The target is a lysozyme from Acrididae, the grasshopper and locust family; the sequence shown may be one domain of it.

Target sequence: MATTARHLTPLLLLIVSPFAASQGEGLVVSEQCLHCLCVANGCDTEKVCGDGERNCGPFQISEPFWVDAYKPVIPGDLPTDLRAFQRCADDIFCSAKAVEAYMGRFPKDCNGDGSVDCMDFMLIHQHGPGACGGDRTVAPVLRFIACWNSIKEANSTTQTLPS

Starting binder: MREELEKLAEEIADIFRENLKTMSESEALKEVFKEAEKRSKEKGLTLFEKRMLGYLIRKAVREILKELQ

Here is the predicted structure of the unmutated complex.
Amino acid sequence: MATTARHLTPLLLLIVSPFAASQGEGLVVSEQCLHCLCVANGCDTEKVCGDGERNCGPFQISEPFWVDAYKPVIPGDLPTDLRAFQRCADDIFCSAKAVEAYMGRFPKDCNGDGSVDCMDFMLIHQHGPGACGGDRTVAPVLRFIACWNSIKEANSTTQTLPS
Amino acid sequence: MREELEKLAEEIADIFRENLKTMSESEALKEVFKEAEKRSKEKGLTLFEKRMLGYLIRKAVREILKELQ
Repeated sequence: MATTARHLTPLLLLIVSPFAASQGEGLVVSEQCLHCLCVANGCDTEKVCGDGERNCGPFQISEPFWVDAYKPVIPGDLPTDLRAFQRCADDIFCSAKAVEAYMGRFPKDCNGDGSVDCMDFMLIHQHGPGACGGDRTVAPVLRFIACWNSIKEANSTTQTLPS
Repeated sequence: MREELEKLAEEIADIFRENLKTMSESEALKEVFKEAEKRSKEKGLTLFEKRMLGYLIRKAVREILKELQ
């Protein structure tokens, strides 16, 4: 029985990255963050992505965004299929996976607060990682800020007396 | 996660199918959303998980309505 050696070997081989192995997919973008990123972009699961639409689905992702996110697909689909992007973008599970993958690939401290957090992910989504210090007064960013502040206020209320 | 929410959505959509035998579509939808809220509290779903569940329920309801045409 070599089961113990297998467990130790994978842990000892985490040298591929100076960080932990990427076994914890989804840990970069929290569920609260995904909620506010969705709200910021309209979170519309009813509209069907048409041919030629640049941004689609509840997260309003583009095909270049989807390509950069390693082309995730809905169950049973192929990334090379002509409509794979549209089907993924319209699916809240697949498009959330695309958001997680994109932000894991291009993290940046856009707002200069010393860490990469959900506000940075919103700016990266809106402007791309190379220009993510851009305009914060556009409607999607304002909707995000309102959503994120509401979550932070709810978390603080559970620990702090009203005053 | 997707599979657990899909199973839950199917269970709730079955309620919609049964309720359509005795009530209007609008009334049956209200009962579906009441059940979805109840189940969400019981399972401790996050805000985003509730959105994902809502997405699956709406898909299942649309499929049921197509079958009845």

Every structure here, and every change in binding, comes from computation and not from an experiment.

The first step makes four mutations in helix 3 of the binder: L47F, L56H, R58A and R62V. In the template, meaning the best design so far, L47 rests against the target's H35 and L56 against its F93. R58 hydrogen-bonds to T45 and forms a salt bridge with E46, which R62 also pairs with. With all four changes in place, the binder is predicted to associate far less readily than the template, which stays as it was. The model finds no trustworthy placement for this variant, so its new contacts can't be read. Losing two positive charges near E46 probably hurts, but the step can't divide the blame.

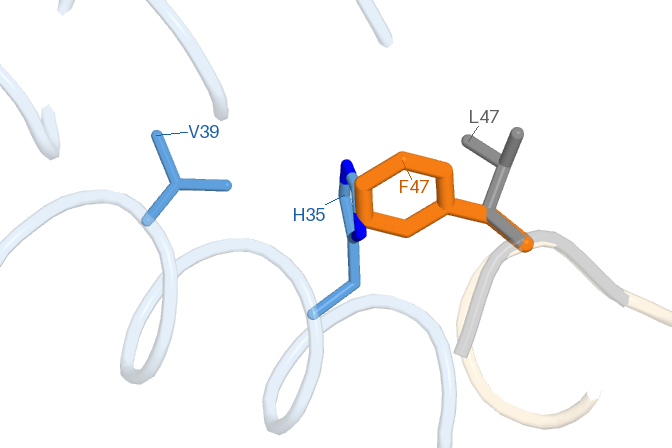
Close-up of L47F laid onto the earlier design's pose, near target residues H35 and V39, with the old side chain gray, the new one orange and the target blue. The close-ups each come from a single predicted structure, whose polar contacts are dashed; some don't hold up in repeat predictions, and the text doesn't count them.

Next come F48D and R58A, both in helix 3. F48 sits in a largely greasy patch of the target, touching L34, H35, C38, F59, I92 and A96, while R58 holds T45 and E46 as before. Versus the template, F48D with R58A is predicted to bind far worse, and the template is kept. Again there is no reliable pose to inspect. A likely reason is that aspartate brings a negative charge to a place that suited an aromatic ring, though R58A may contribute.

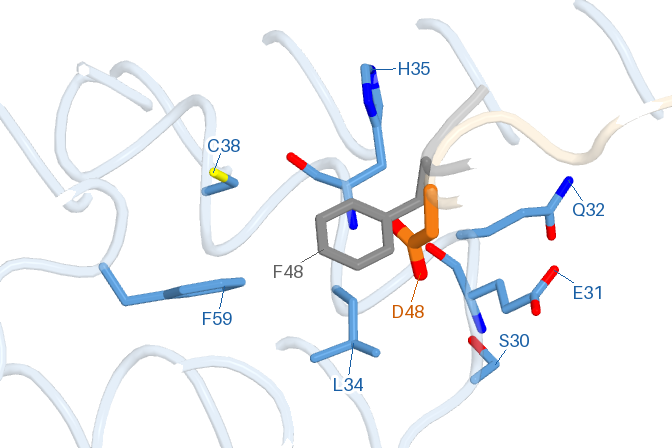
Close-up of F48D laid onto the earlier design's pose, with target residues S30, E31, Q32, L34, H35, C38 and F59.

The third step is a single mutation in helix 1, R2T. R2 lies against P75 and F93 of the target and forms a salt bridge with D91. Flagging R2T: it is probably much looser than the template, by the model's estimate, so R2 stays. The variant's pose is too uncertain to give new contacts. Threonine is short and uncharged, so it can't replace the salt bridge, and that is the probable cost.

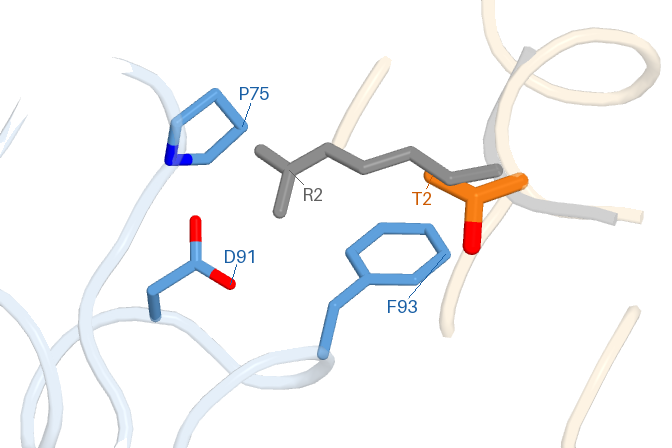
Close-up of R2T laid onto the earlier design's pose, with target residues P75, D91 and F93.

R62N is also made alone. R62, toward the end of helix 3, forms a salt bridge with the target's E46. It is R62N that is being evaluated here, and the result is predicted to be a looser binder than the template, which is retained. N62 makes no lasting contact with the target, and although the binder's R58 now leans on E46, that doesn't make up the difference. Asparagine has no charge to offer E46, which probably explains the drop.

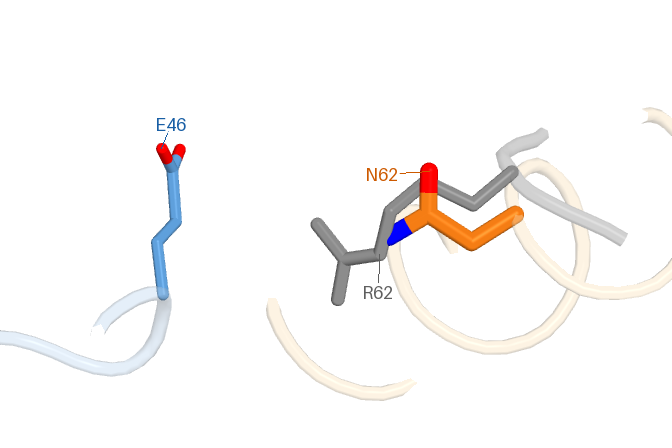
Close-up of R62N, with target residue E46.

The next step pairs L5F in helix 1 with E49K in helix 3. L5 touches F93 of the target, and E49 lies against E31, negative beside negative. The predicted affinity of the L5F and E49K variant increases, so it becomes the template. F5 still meets F93, while K49 now forms a salt bridge with E31. Swapping a repulsion for an attraction is a plausible source of the gain, but the two mutations arrive together and L5F may share in it.

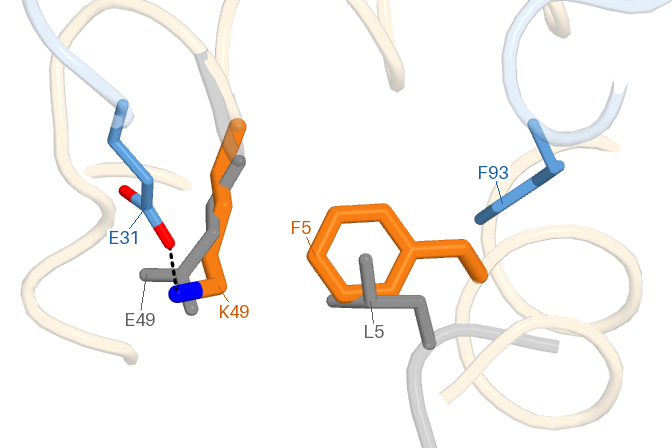
Close-up of E49K and L5F, with target residues E31 and F93.

R51Q, in the middle of helix 3, comes next. In the current template R51 rests on H35 and V39 and forms a salt bridge with D44. With glutamine there instead, the binder is predicted to associate more readily than the template, and R51Q is carried forward. Q51 gives up the salt bridge but hydrogen-bonds to H35, both to its side chain and to its backbone, and also touches C38 and C43. A neutral, polar side chain seems to suit this spot better than a charged one.

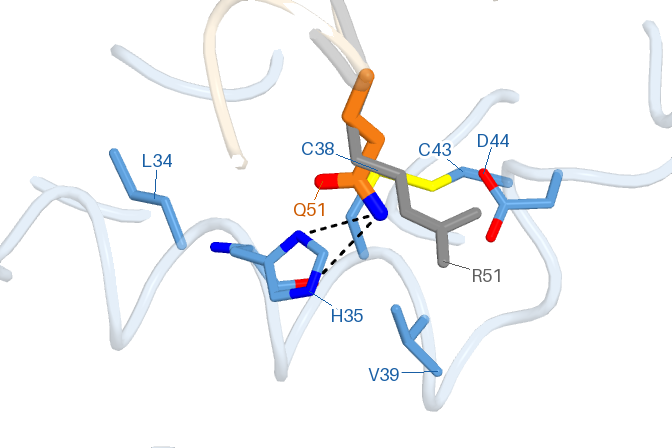
Close-up of R51Q, with target residues L34, H35, C38, V39, C43 and D44.

Now four mutations go in together: K7R in helix 1, and F48W, Q51E and M52I in helix 3. K7 has no lasting contact with the target. F48 touches E31, L34, H35 and F59, Q51 has its hydrogen bonds to H35, and M52 covers I92 and F93. Versus the template, this combination is predicted to bind far worse and is dropped. W48 reaches further, adding C38, I92 and A96, but E51 has only faint contact with H35 and C43, and I52 keeps F93 while losing I92. The shorter isoleucine may be part of the problem, though this step alone can't show it.

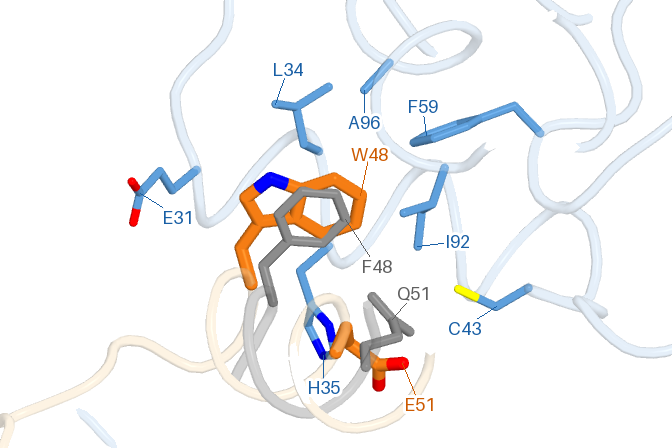
Close-up of F48W and Q51E, with target residues E31, L34, H35, C43, F59, I92 and A96.

Q51H tests the same position by itself. Q51 still hydrogen-bonds to H35 and touches C38 and C43. Flagging Q51H: the prediction is that it is probably looser than the template, so glutamine stays. H51 touches only C43, and both hydrogen bonds to H35 are gone. Losing those polar contacts likely outweighs the extra ones F48 picks up with C38 and I92.

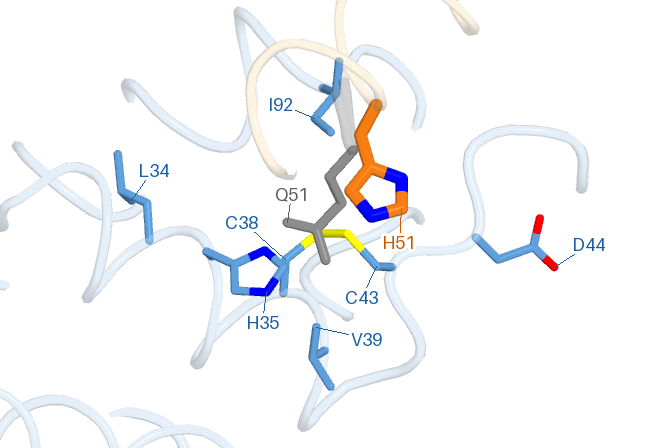
Close-up of Q51H, with target residues L34, H35, C38, V39, C43, D44 and I92.

F48W and Q51E return, this time with E37D in helix 2. E37 has no lasting contact with the target, and F48 and Q51 sit as described before. It is this trio that is being evaluated, and the resulting binder is predicted to be about as tight as the template, which is left unchanged. W48 again spreads over E31, L34, H35, C38, F59, I92 and A96, while E51 touches C38 and C43 without hydrogen-bonding to H35. Perhaps the larger ring's gains offset the lost hydrogen bonds. The result also suggests that F48W and Q51E were not the main trouble when they came with K7R and M52I.

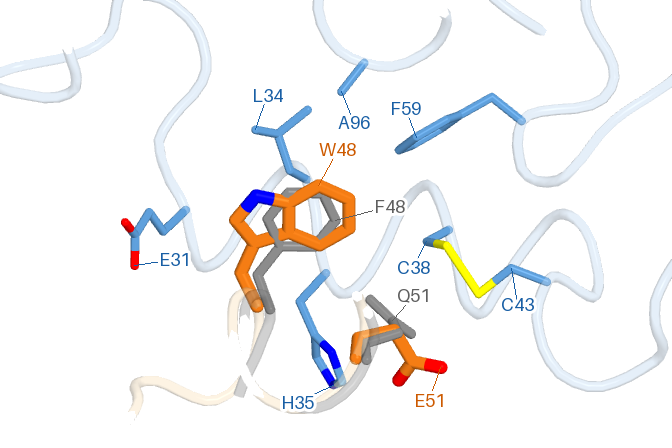
Close-up of F48W and Q51E, with target residues E31, L34, H35, C38, C43, F59 and A96.

M52Y is a lone mutation in helix 3. M52 lies across the target's I92 and F93. The predicted affinity of the M52Y variant decreases sharply, and the template keeps its methionine. The model offers no dependable pose. Tyrosine is bulkier, more rigid and more polar than methionine, so a poor fit against these two residues is a reasonable guess.

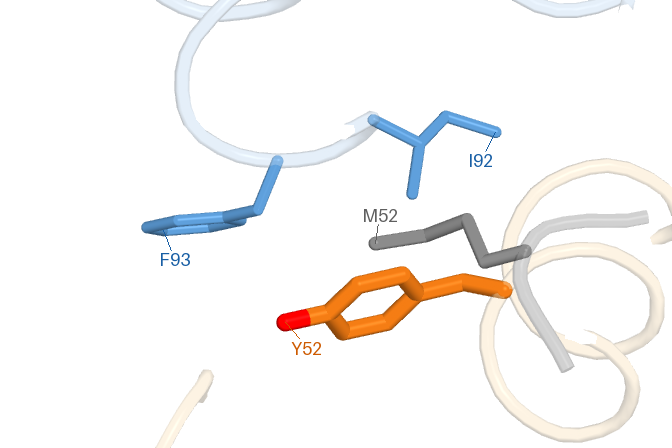
Close-up of M52Y, with target residues I92 and F93.

F5V returns to helix 1, where F5 touches F93 of the target. With valine there, the binder is predicted to associate far less readily than the template, so F5 stays. V5 still touches F93, but contacts elsewhere disappear: K49's salt bridge with E31, Y55's hydrogen bond to D90 and L56's contact with I92. Valine is much smaller than phenylalanine, and the weaker anchor may unsettle the rest.

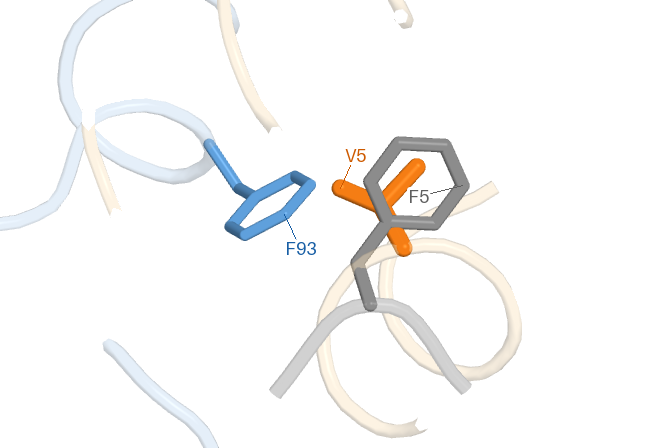
Close-up of F5V, with target residue F93.

F48H is tried alone. F48 touches E31, L34, H35 and F59. Versus the template, F48H is predicted to bind far worse and goes no further. No trustworthy pose comes out of the model. Histidine is aromatic too, but smaller and more polar, which probably suits this mostly greasy patch poorly.

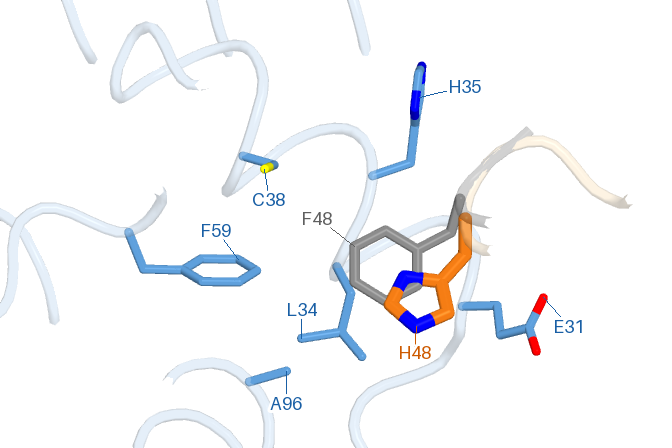
Close-up of F48H laid onto the earlier design's pose, with target residues E31, L34, H35, C38, F59 and A96.

The next step combines T46D, in the loop before helix 3, with L47F and K59H. T46 hydrogen-bonds to the target's E31, L47 touches H35, and K59 pairs with D90 through a salt bridge and a hydrogen bond to its backbone. Flagging the trio: the model rates it as probably looser than the template, which stands. The binder shifts on the target. D46 places a negative charge near E31, F47 moves onto V39 and C43, and H59 has no lasting contact. The repulsion at E31 and the loss of the D90 pairing could both matter, and the step can't separate them.

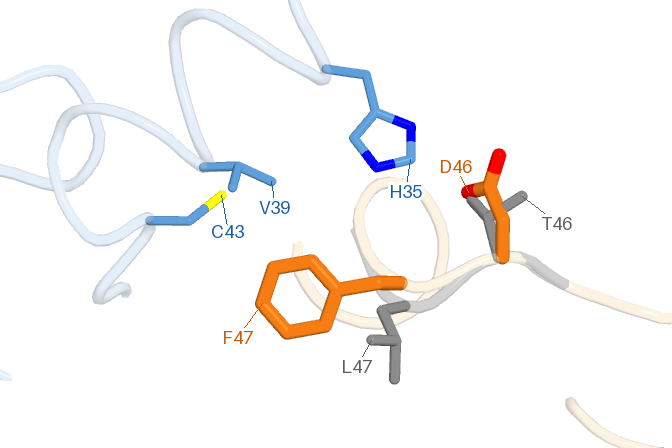
Close-up of L47F and T46D, the old binder laid onto the new pose, with target residues H35, V39 and C43.

Four mutations follow: E37I in helix 2, T46S in the loop, and K49E and Q51I in helix 3. E37 touches nothing steadily, T46 hydrogen-bonds to E31, K49 forms a salt bridge with E31, and Q51 hydrogen-bonds to H35. It is this set that is being evaluated, and the outcome is predicted to be a far looser binder than the template, which remains. S46 keeps its hydrogen bond, but E49 now faces E31 with the same charge, and I51 touches only C43. Restoring that repulsion while removing the H35 hydrogen bonds is the likeliest cause.

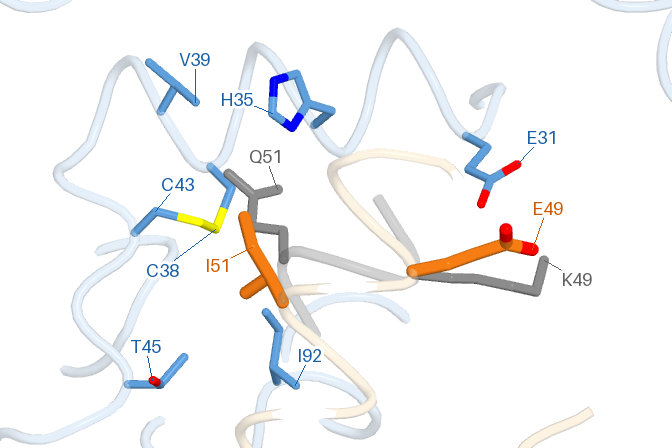
Close-up of Q51I and K49E, with target residues E31, H35, C38, V39, C43, T45 and I92.

L47F reappears with K59F, both in helix 3. L47 touches H35, and K59 holds D90. The predicted affinity of this pair decreases sharply, and the template is kept. F47 spreads over H35, V39 and C43, yet the binder shifts, Q51 loses its hydrogen bonds to H35, and F59 makes no lasting contact. Phenylalanine can't pair with D90, and the bigger ring at 47 may be what displaces its neighbors.

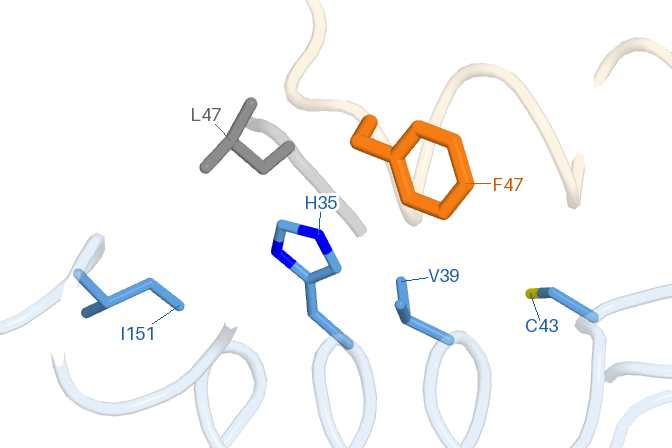
Close-up of L47F, with target residues H35, V39, C43 and I151.

Now F48W comes with I12F in helix 1 and S40A in helix 2. Neither I12 nor S40 has lasting contact with the target, while F48 touches E31, L34, H35 and F59. With these three changes the binder is predicted to associate more readily than the template, and it becomes the new one. W48 keeps those contacts and adds C38 and I92, while Q51 loses its hydrogen bond to the backbone of H35. The broader aromatic surface is a fair explanation, though I12F and S40A could help in ways the contacts don't reveal.

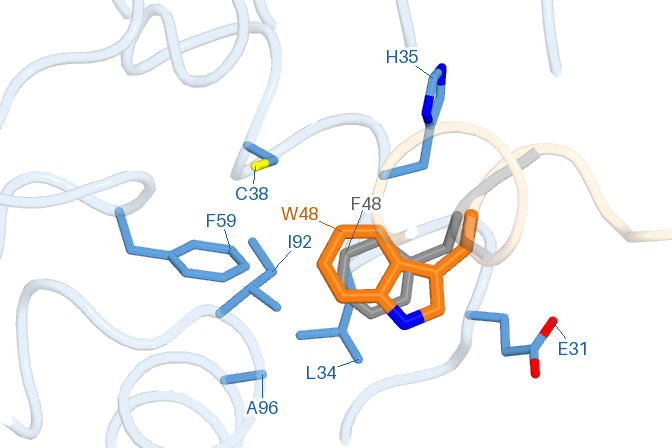
Close-up of F48W, with target residues E31, L34, H35, C38, F59, I92 and A96.

The next four mutations are K7A in helix 1, E35Q in helix 2, and Y55F and V61A in helix 3. Only Y55 has lasting target contacts: it touches P58 and I92 and hydrogen-bonds to D90, side chain and backbone. Versus the template, the set is predicted to bind better, and all four are carried forward. F55 gives up the hydrogen bonds but rests on D44, T45, P58 and I92, and R62 now touches T45. The contacts don't fully explain the gain, and no single mutation can claim it.

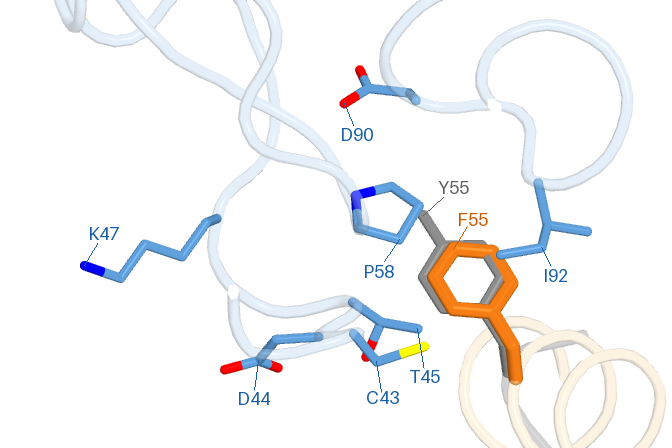
Close-up of Y55F, with target residues C43, D44, T45, K47, P58, D90 and I92.

Last come L56Y and R62L, both in helix 3. L56 covers I92 and F93, while R62 forms a salt bridge with E46 and hydrogen-bonds to T45. Flagging the pair: it is probably much looser than the template, according to the model, and is set aside. Y56 gains a hydrogen bond to D91 but loses F93, and L62 only touches E46. Leucine can't replace arginine's charge, a likely part of the loss.

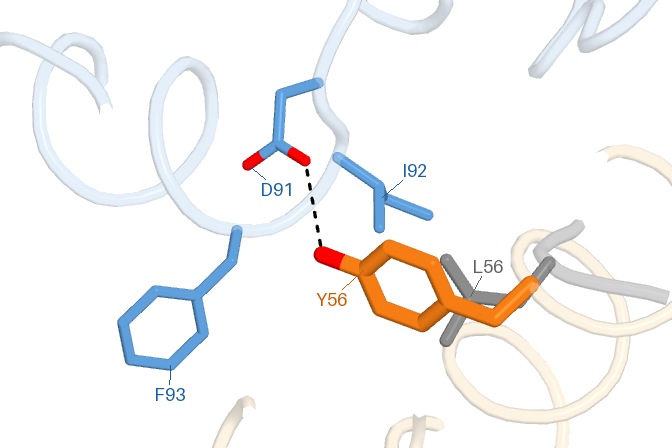
Close-up of L56Y, with target residues D91, I92 and F93.

The best design is therefore the one that took up K7A, E35Q, Y55F and V61A, and it is predicted to bind far better than the starting binder.

Best binder: MREEFEALAEEFADIFRENLKTMSESEALKEVFKQAEKRAKEKGLTLWKKQMLGFLIRKAAREILKELQ

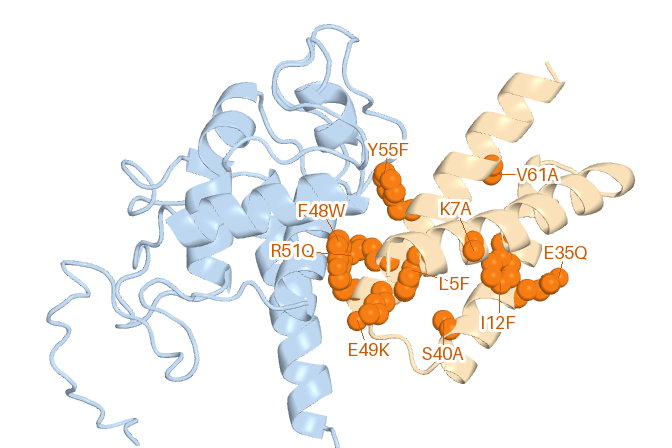
The whole complex, target pale blue and binder pale orange, with the side chains that differ from the start shown as orange spheres.

What does this target want from a binder? The predictions favor a greasy center with well-placed charges around it. At 48, facing L34, H35, C38, F59 and I92, they favor a large aromatic: tryptophan does well in company, while histidine alone, and aspartate alongside R58A, do badly. Methionine at 52 and leucine at 56 cover I92 and F93, and no replacement tried at either helps, though only M52Y is tested alone. At 5, phenylalanine is favored over valine.

Around that center, the target's acidic residues call for positive partners: R2 for D91, R62 for E46 and K49 for E31. Removing R2 or R62 alone costs predicted binding, while the case for K49 rests on combined mutations. Position 51 favors glutamine, which can hydrogen-bond to H35; histidine is worse, and glutamate merely holds level in one combination. At 55, phenylalanine is acceptable and perhaps better than tyrosine.

The things to avoid are negative charge near E31, small or polar side chains at 48, and loss of the arginines facing D91 and E46. Phenylalanine at 47 is also a poor bet, since every combination containing it is predicted to lose, though it is never tried alone.